The target was an archaeal DNA-binding transcriptional regulator of the Lrp family.

Target sequence: MSVGFVLINVTPGKERDVFDLLLKEPDIPEIYPLFGEYDLIAKVMVKDFDQLSDIVFNRIRKINGVTDTKTLTGGKF

Starting antibody Fv, with VH and VL each numbered sequentially: VH: QVQLQESGPGLVKPSQTLSLTCSFSGFSLSTSFVAVGWIRQPSGKGLEWLAHIAYNDETYYNPSLKSRLTISKDTSKNQVSLKITSVTAADTAVYFCAHRGYFGGNLDYWGQGTLVTVSS VL: DIQMTQSTSSLSASVGDRVTITCRASQSVSNKLNWYQQKPGKAVKLLIYYASLLQSGVPSRFSGSGSGTDYTLTISSLQQEDFATYFCQQYFSVALTFGQGTKLEIK

Backbone model:
């Protein structure tokens, strides 16, 4: 299992609705509201990066109110 | 309804530590997605954000002042405290506490403010 | 830090005038920008959030506009109770910063 983090921006007024929908996702064990550039962060449990990309484009970005996302993956030293 | 009230010493001598308390009602800083922040205003000047502490114990500080600031909370008393070490005349200001929601990111409720004077 | 600049420190106008107050950010803040009103001896009041959204209980004569680095607060018909200092504030960064304020004086 691999972990990705997705930063999410939301249309003003839809933050709670998007938050609640993401809470229902079985592949998203954690979601938190943020201060700063992005409105939410989701921890995504995946097999690989192809699955992460599929979840981002076909699940997260399809939610009404999601305006922008940025995917973060683990760095190596 | 959300209400906040600041309390502080009024007068502090230079080099001492300034301690401020924000008492609030109408929300919880333990279970809600909220934070309480501190903002100050020197006489006739602009607003300067100092710090905030969130429901999940995360603390955030103004980078230019971070080494002198400590924010803490007592959720059982509905209080947030700020300490500022090594004060000078530049720390003379009205100090406000304010409620900050995560959704919307704004300082939507403010206290009335408390004046702190740093004087020999 | 993101610097917020209100180039006009003081502005005089008459009741009924349309008043515009400007704010410039040192980088894009992507509409994460608020406007506040401060009257002498009173608590600060949130007017506008997310650049253009009106806070509950604020009169509709107040409006906000702009994008990127340039933002505007407009009062469409100035009232005597609108004498105050107005601040912009960005929340694009975790470190909040305010403009220096624009004092609106009624002629």
């Amino acid at each position: 299992m691999s972990v990705g983090f997705v930063l999410i921006n939301v249309t003003p007024g839809k933050e709670r609705d998007v938050f609640d929908l993401l809470l229902k996702e079985p592949d998203i064990p954690e979601i938190y509201p943020l201060f700063g550039e992005y409105d939410l962060i989701a921890k995504v449990m995946v097999k690989d990066f192809d699955q992460l990309s599929d979840i981002v484009f076909n699940r997260i970005r399809k939610i009404n109110g999601v305006t922008d996302t940025k995917t973060l993956t683990g760095g190596k030293f | 309804q959300v209400q906040l009230q600041e309390s502080g010493p009024g007068l502090v001598k230079p080099s001492q530590t300034l301690s401020l308390t924000c008492s609030f009602s109408g929300f919880s800083l333990s279970t809600s997605f909220v934070a309480v922040g501190w903002i100050r205003q020197p006489s006739g000047k602009g607003l300067e954000w100092l710090a905030h502490i969130a429901y999940n114990d995360e603390t955030y500080y103004n980078p230019s002042l971070k080494s002198r600031l400590t924010i803490s909370k007592d959720t059982s008393k509905n209080q947030v405290s700020l300490k500022i070490t090594s004060v000078t005349a530049a720390d003379t200001a009205v100090y406000f506490c304010a409620h900050r929601g995560y959704f919307g990111g704004n300082l939507d409720y403010w206290g009335q403010g408390t004046l702190v004077t740093v004087s020999s | 830090d993101i610097q917020m600049t209100q180039s006009t420190s003081s502005l005089s106008a008459s009741v009924g005038d349309r008043v515009t107050i400007t704010c410039r950010a040192s980088q894009s803040v992507s509409n994460k920008l608020n406007w506040y009103q401060q009257k002498p001896g009173k608590a600060v009041k949130l007017l506008i959030y997310y650049a253009s959204l009106l806070q509950s209980g604020v009169p509709s004569r107040f409006s906000g506009s702009g994008s990127g680095t340039d933002y505007t607060l407009t009062i469409s018909s100035l009232q005597q109770e609108d004498f105050a200092t107005y601040f912009c504030q960005q929340y694009f960064s975790v470190a909040l910063t305010f403009g220096q304020g624009t004092k609106l004086e009624i002629k």

All structures and binding outcomes described here were computed, not measured.

Trial 1 combined VH F33Y and VL K32V. In the starting template, VH F33 lay against target F19 and P33, while VL K32 formed a salt bridge with target D39 and a hydrogen bond to the G36 backbone. Predicted affinity fell, and the template was kept. VH Y33 had the same partners, but VL V32 traded both polar bonds for contact with target P12, and the pose shifted. Losing the lysine was a plausible cause, though it was not tested alone.

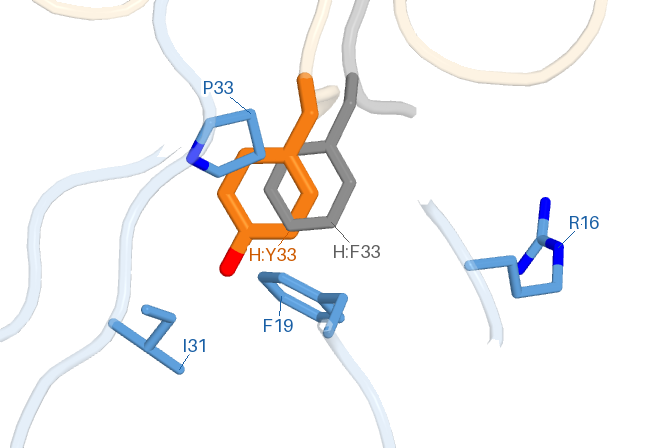
VH F33Y near target R16, F19, I31 and P33, with the old side chain gray, the new one orange and target residues blue. Here and below, any dashes link polar atoms that lie close in one sampled model; the text goes by what most predictions agree on, which may be fewer bonds.

Trial 2 paired VH F33Y, beside target F19 and P33, with VL S30K, where the serine had no stable contact. The pair improved predicted binding and became the template. VH Y33 preserved the ring contacts, and VL K30 grazed target E37, perhaps adding a weak charge attraction. Since VH F33Y appeared in both trials, VL K32V became the likelier cause of the earlier loss.

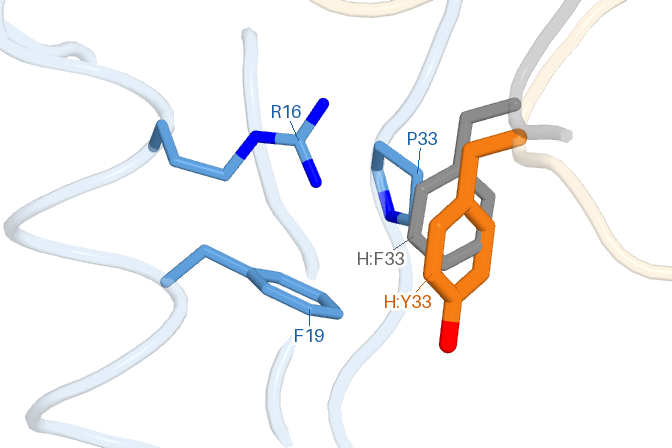
VH F33Y with target R16, F19 and P33.

Trial 3 made the single replacement VH Y102I. The tyrosine had covered target P33, L34 and F35. The variant was predicted to associate less readily than the template and was dropped. Isoleucine reached target P33 and F35 but not L34, suggesting that a broad ring spanned this hydrophobic stretch better than a short, branched chain.

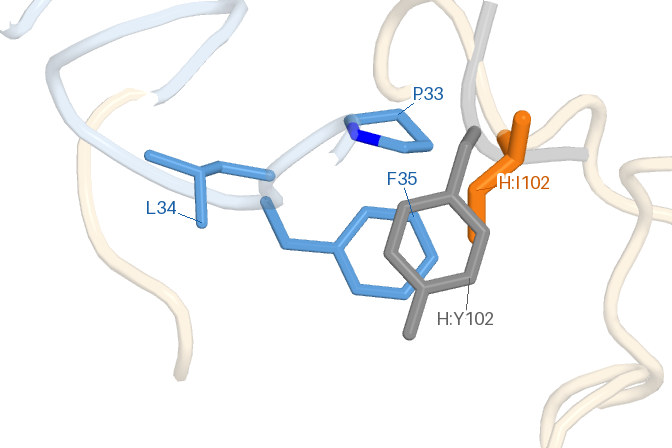
VH Y102I with target P33, L34 and F35.

Trial 4 introduced VH A35L and VH Y102M. Both original residues touched target F35, and the tyrosine also met P33 and L34. By prediction, the pair severely impaired binding, and it was discarded. No reliable pose emerged, so new contacts could not be assigned. Leucine may have crowded target F35, or the missing ring may have mattered again.

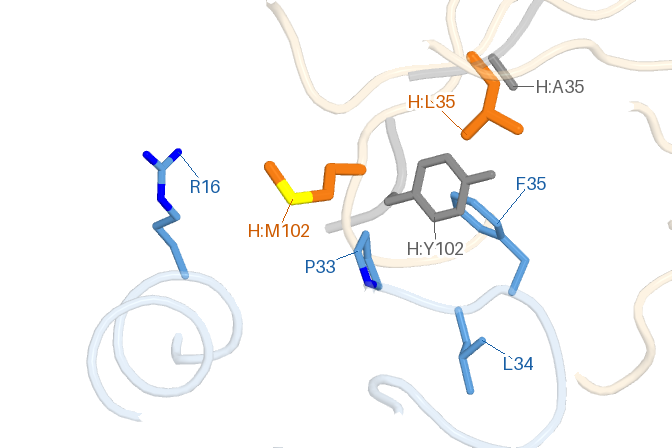
VH Y102M and VH A35L with target R16, P33, L34 and F35.

Trial 5 tested VL Y91R, at a tyrosine that only brushed target G36. With this replacement, the modelled binder appeared to hold the target more tightly, and it became the template. The arginine formed a salt bridge with target D39. A long, positive side chain probably suited this acidic spot better than a neutral ring.

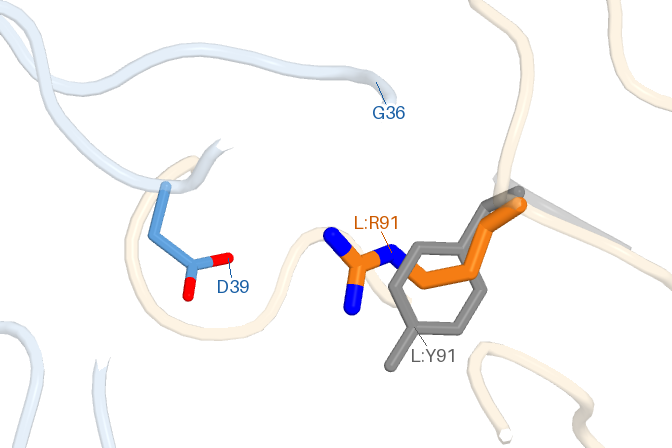
VL Y91R with target G36 and D39.

Trial 6 combined VH Y33V and VH F103Q. Both rings had rested on target F19 and P33, and VH F103 also lay along target E15 and R16. Computed affinity fell sharply, so the template stood. VH V33 touched target P33 and F35, while VH Q103 met only target G13. The pose shifted, and VL K32 lost its bonds to target G36 and D39. One or both rings may have seated the binder against the target helix.

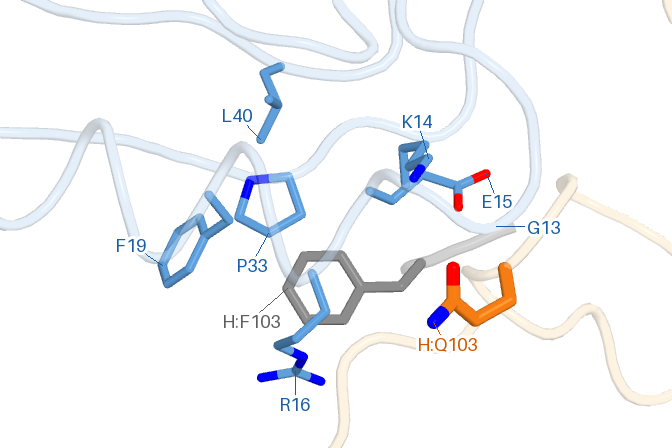
VH F103Q with target residues including G13, E15, R16, F19 and P33.

Trial 7 made three VH replacements: T59K, Y60I and G101D. In the template, the first two positions had no lasting target contact, and the glycine skimmed target F35. The set improved predicted binding, and all three were carried forward. The new residues touched no more than the old ones, so contacts did not explain the gain.

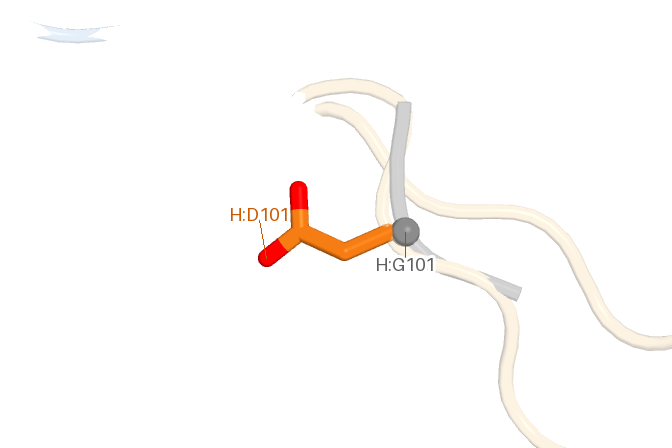
VH G101D, with no target residue close enough to be drawn.

Trial 8 introduced VH Y33W and VH F103Y at the rings that shared target F19 and P33, the second also reaching E15 and R16. The variant was predicted to associate far less readily than the template and was set aside. All those contacts survived, and VH W33 added target Y32, leaving no evident cause. The site may have had little tolerance for a larger ring or an extra hydroxyl.

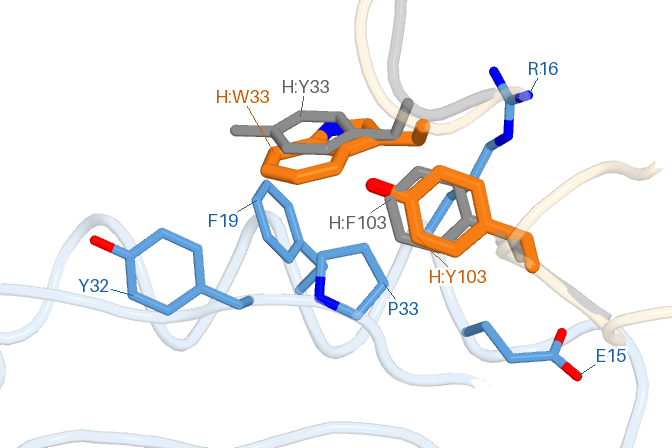
VH F103Y and VH Y33W with target E15, R16, F19, Y32 and P33.

Trial 9 combined VH T31E, VH V34H and VL K30R. None of the old residues held a steady target contact in this template. The replacements probably impaired binding, according to the prediction, and were not kept. The new residues made no steady contact either, so any cause was presumably indirect, such as altered loop shape or charge.

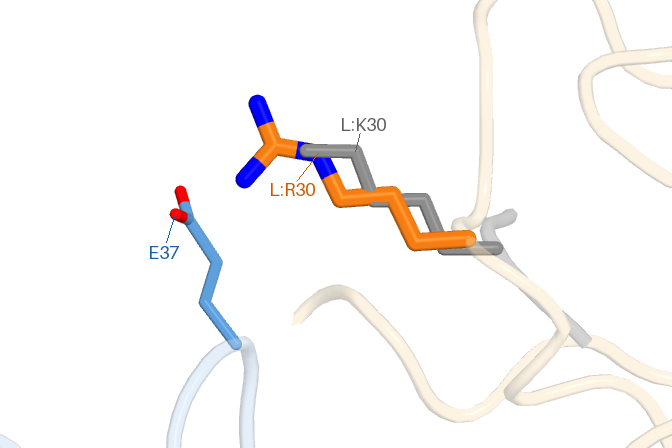
VL K30R with target E37.

Trial 10 brought together VH Y102F, VH G105K and VL R91K. VH Y102 covered target P33, L34 and F35, VH G105 grazed target F35, and VL R91 by now only brushed target G36 and D39. With these replacements, the modelled binder appeared to bind less tightly, and the template remained.

VH F102 kept the ring's contacts. VH K105 met target F35, formed a salt bridge with D39 and hydrogen-bonded to the G36 and Y38 backbones. However, VL K91 no longer reached target D39, and VL K32 lost its hydrogen bond to target G36. The new VH lysine may have competed for a site that VL already served, though no replacement was isolated.

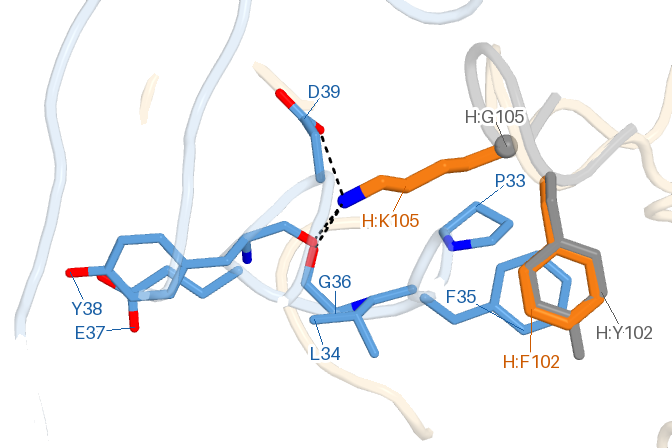
VH Y102F and VH G105K with target P33 through D39.

Trial 11 restored three starting residues through VH Y33F, K59T and I60Y. Of the outgoing residues, only VH Y33 steadily touched the target, at F19 and P33. Predicted affinity stayed about level, and the template was unchanged. Phenylalanine made the same contacts, so the hydroxyl seemed dispensable. The result also pointed to VH G101D, still present here, as the likely source of the gain in trial 7.

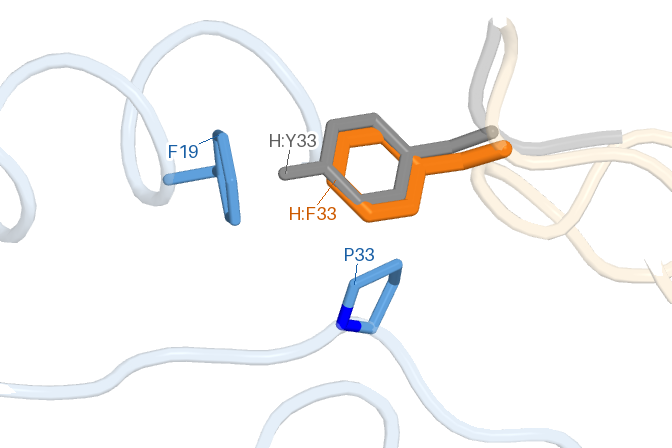
VH Y33F with target F19 and P33.

Trial 12 tested VL L53F, where leucine sat against target P12. It did essentially nothing to predicted binding and was not adopted. Phenylalanine met the same proline, suggesting that either hydrophobic side chain sufficed.

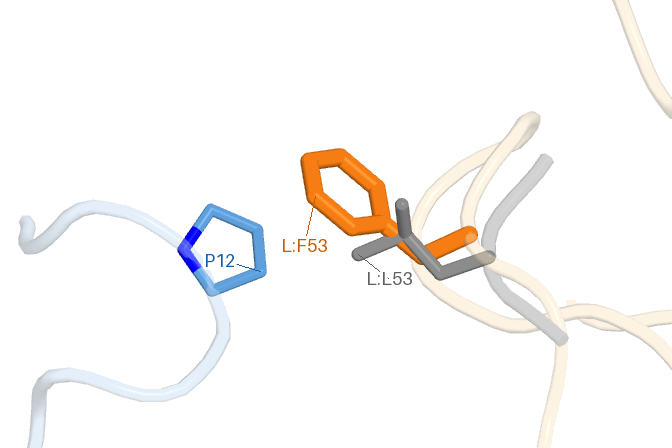
VL L53F with target P12.

Trial 13 combined VH Y33F, I60Y and D101G. The tyrosine lay on target F19 and P33, the isoleucine had no stable partner, and the aspartate skimmed target F35. The variant was predicted to associate less readily than the template and was dropped. Contacts at VH 33 and 101 were unchanged, while VH Y60 gained contact with target F35 and VH H52 lost it. Comparison with trial 11 again suggested that VH D101 helped, perhaps by shaping its loop, although the two variants also differed at VH 59.

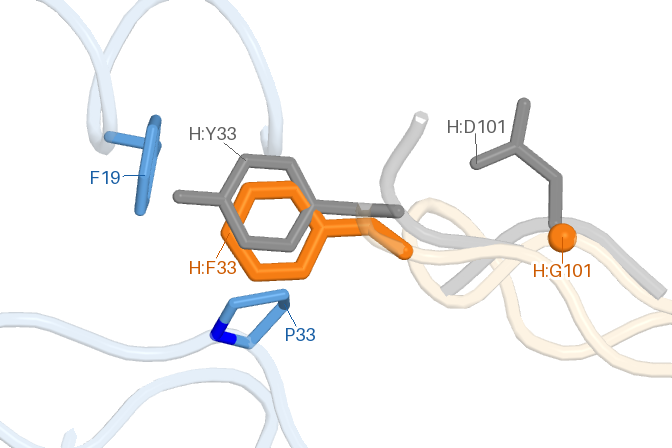
VH Y33F and VH D101G with target F19 and P33.

Trial 14 paired VH R100A with VH D101Y. The arginine had pressed against target F35, which the aspartate only grazed. The pair was predicted to impair binding greatly and was rejected. VH A100 still touched target F35, as VL V94 now did, and VH Y101 hydrogen-bonded to target R16. These additions apparently could not offset losing the long arginine side chain, the aspartate or both.

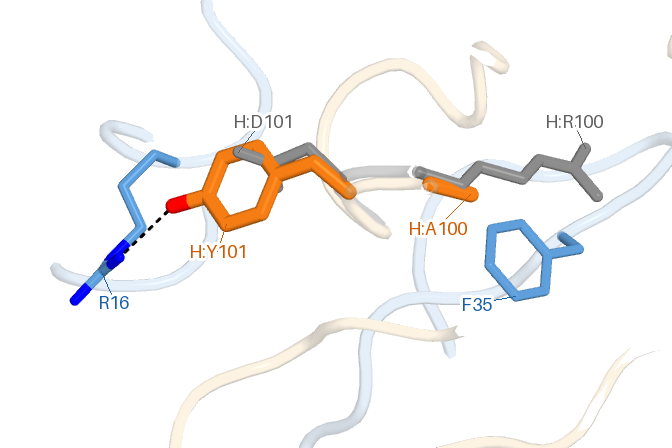
VH D101Y and VH R100A with target R16 and F35.

Trial 15 introduced VH Y33I, F103Y and G104R. The two rings had together covered target E15, R16, F19 and P33, and the glycine lightly touched E15. With these replacements, the binder was expected to bind far less tightly, and the template was retained. No dependable pose was found, leaving the cause uncertain, but the result echoed trials 6 and 8, which also altered both rings.

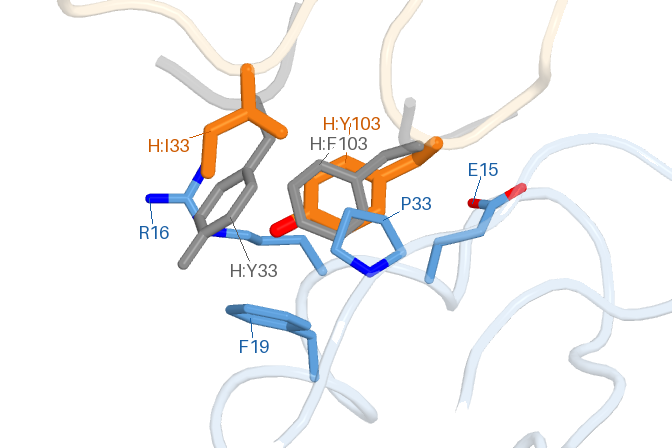
VH F103Y and VH Y33I with target E15, R16, F19 and P33.

The best design was the template from trial 7, carrying VH F33Y, T59K, Y60I and G101D with VL S30K and Y91R. It was predicted to bind far better than the starting Fv, and its interface was modelled with confidence.

Final sequence: VH: QVQLQESGPGLVKPSQTLSLTCSFSGFSLSTSYVAVGWIRQPSGKGLEWLAHIAYNDEKIYNPSLKSRLTISKDTSKNQVSLKITSVTAADTAVYFCAHRDYFGGNLDYWGQGTLVTVSS VL: DIQMTQSTSSLSASVGDRVTITCRASQSVKNKLNWYQQKPGKAVKLLIYYASLLQSGVPSRFSGSGSGTDYTLTISSLQQEDFATYFCQQRFSVALTFGQGTKLEIK

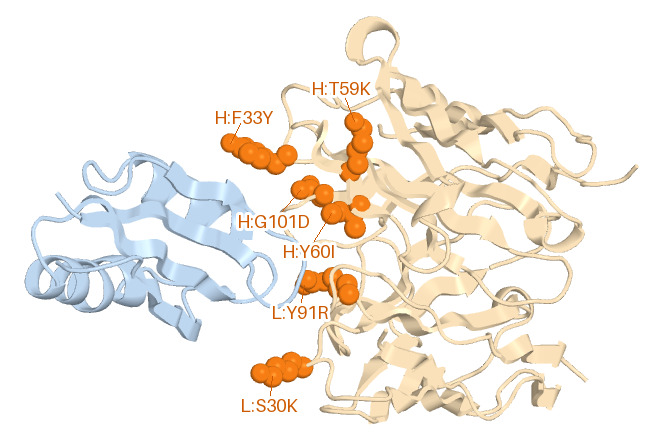
The whole final complex, with the target pale blue, the binder pale orange and side chains that differ from the start as orange spheres.

Overall, the predictions favored aromatic VH side chains over the target's helix and its P33 to F35 stretch: tyrosine or phenylalanine at VH 33, tyrosine at VH 102 and phenylalanine at VH 103. VH A35, H52 and R100 surrounded target F35, and aspartate at VH 101 seemed to help indirectly. Near target E37 and D39, the predictions favored positive VL residues, with K32 forming a salt bridge and backbone hydrogen bonds, supported by R91 and possibly K30. VL F92 lay against target E37 and bonded to it backbone to backbone, while VL Y50 and either leucine or phenylalanine at VL 53 covered target P12.

The changes to avoid most, by prediction, were replacing VH Y33 and F103 together, enlarging VH A35 while removing the VH 102 ring, and replacing VH R100 and D101 together. Variants lacking VL K32 or the VH 102 ring were also disfavored, and extra contacts alone did not ensure better predicted binding.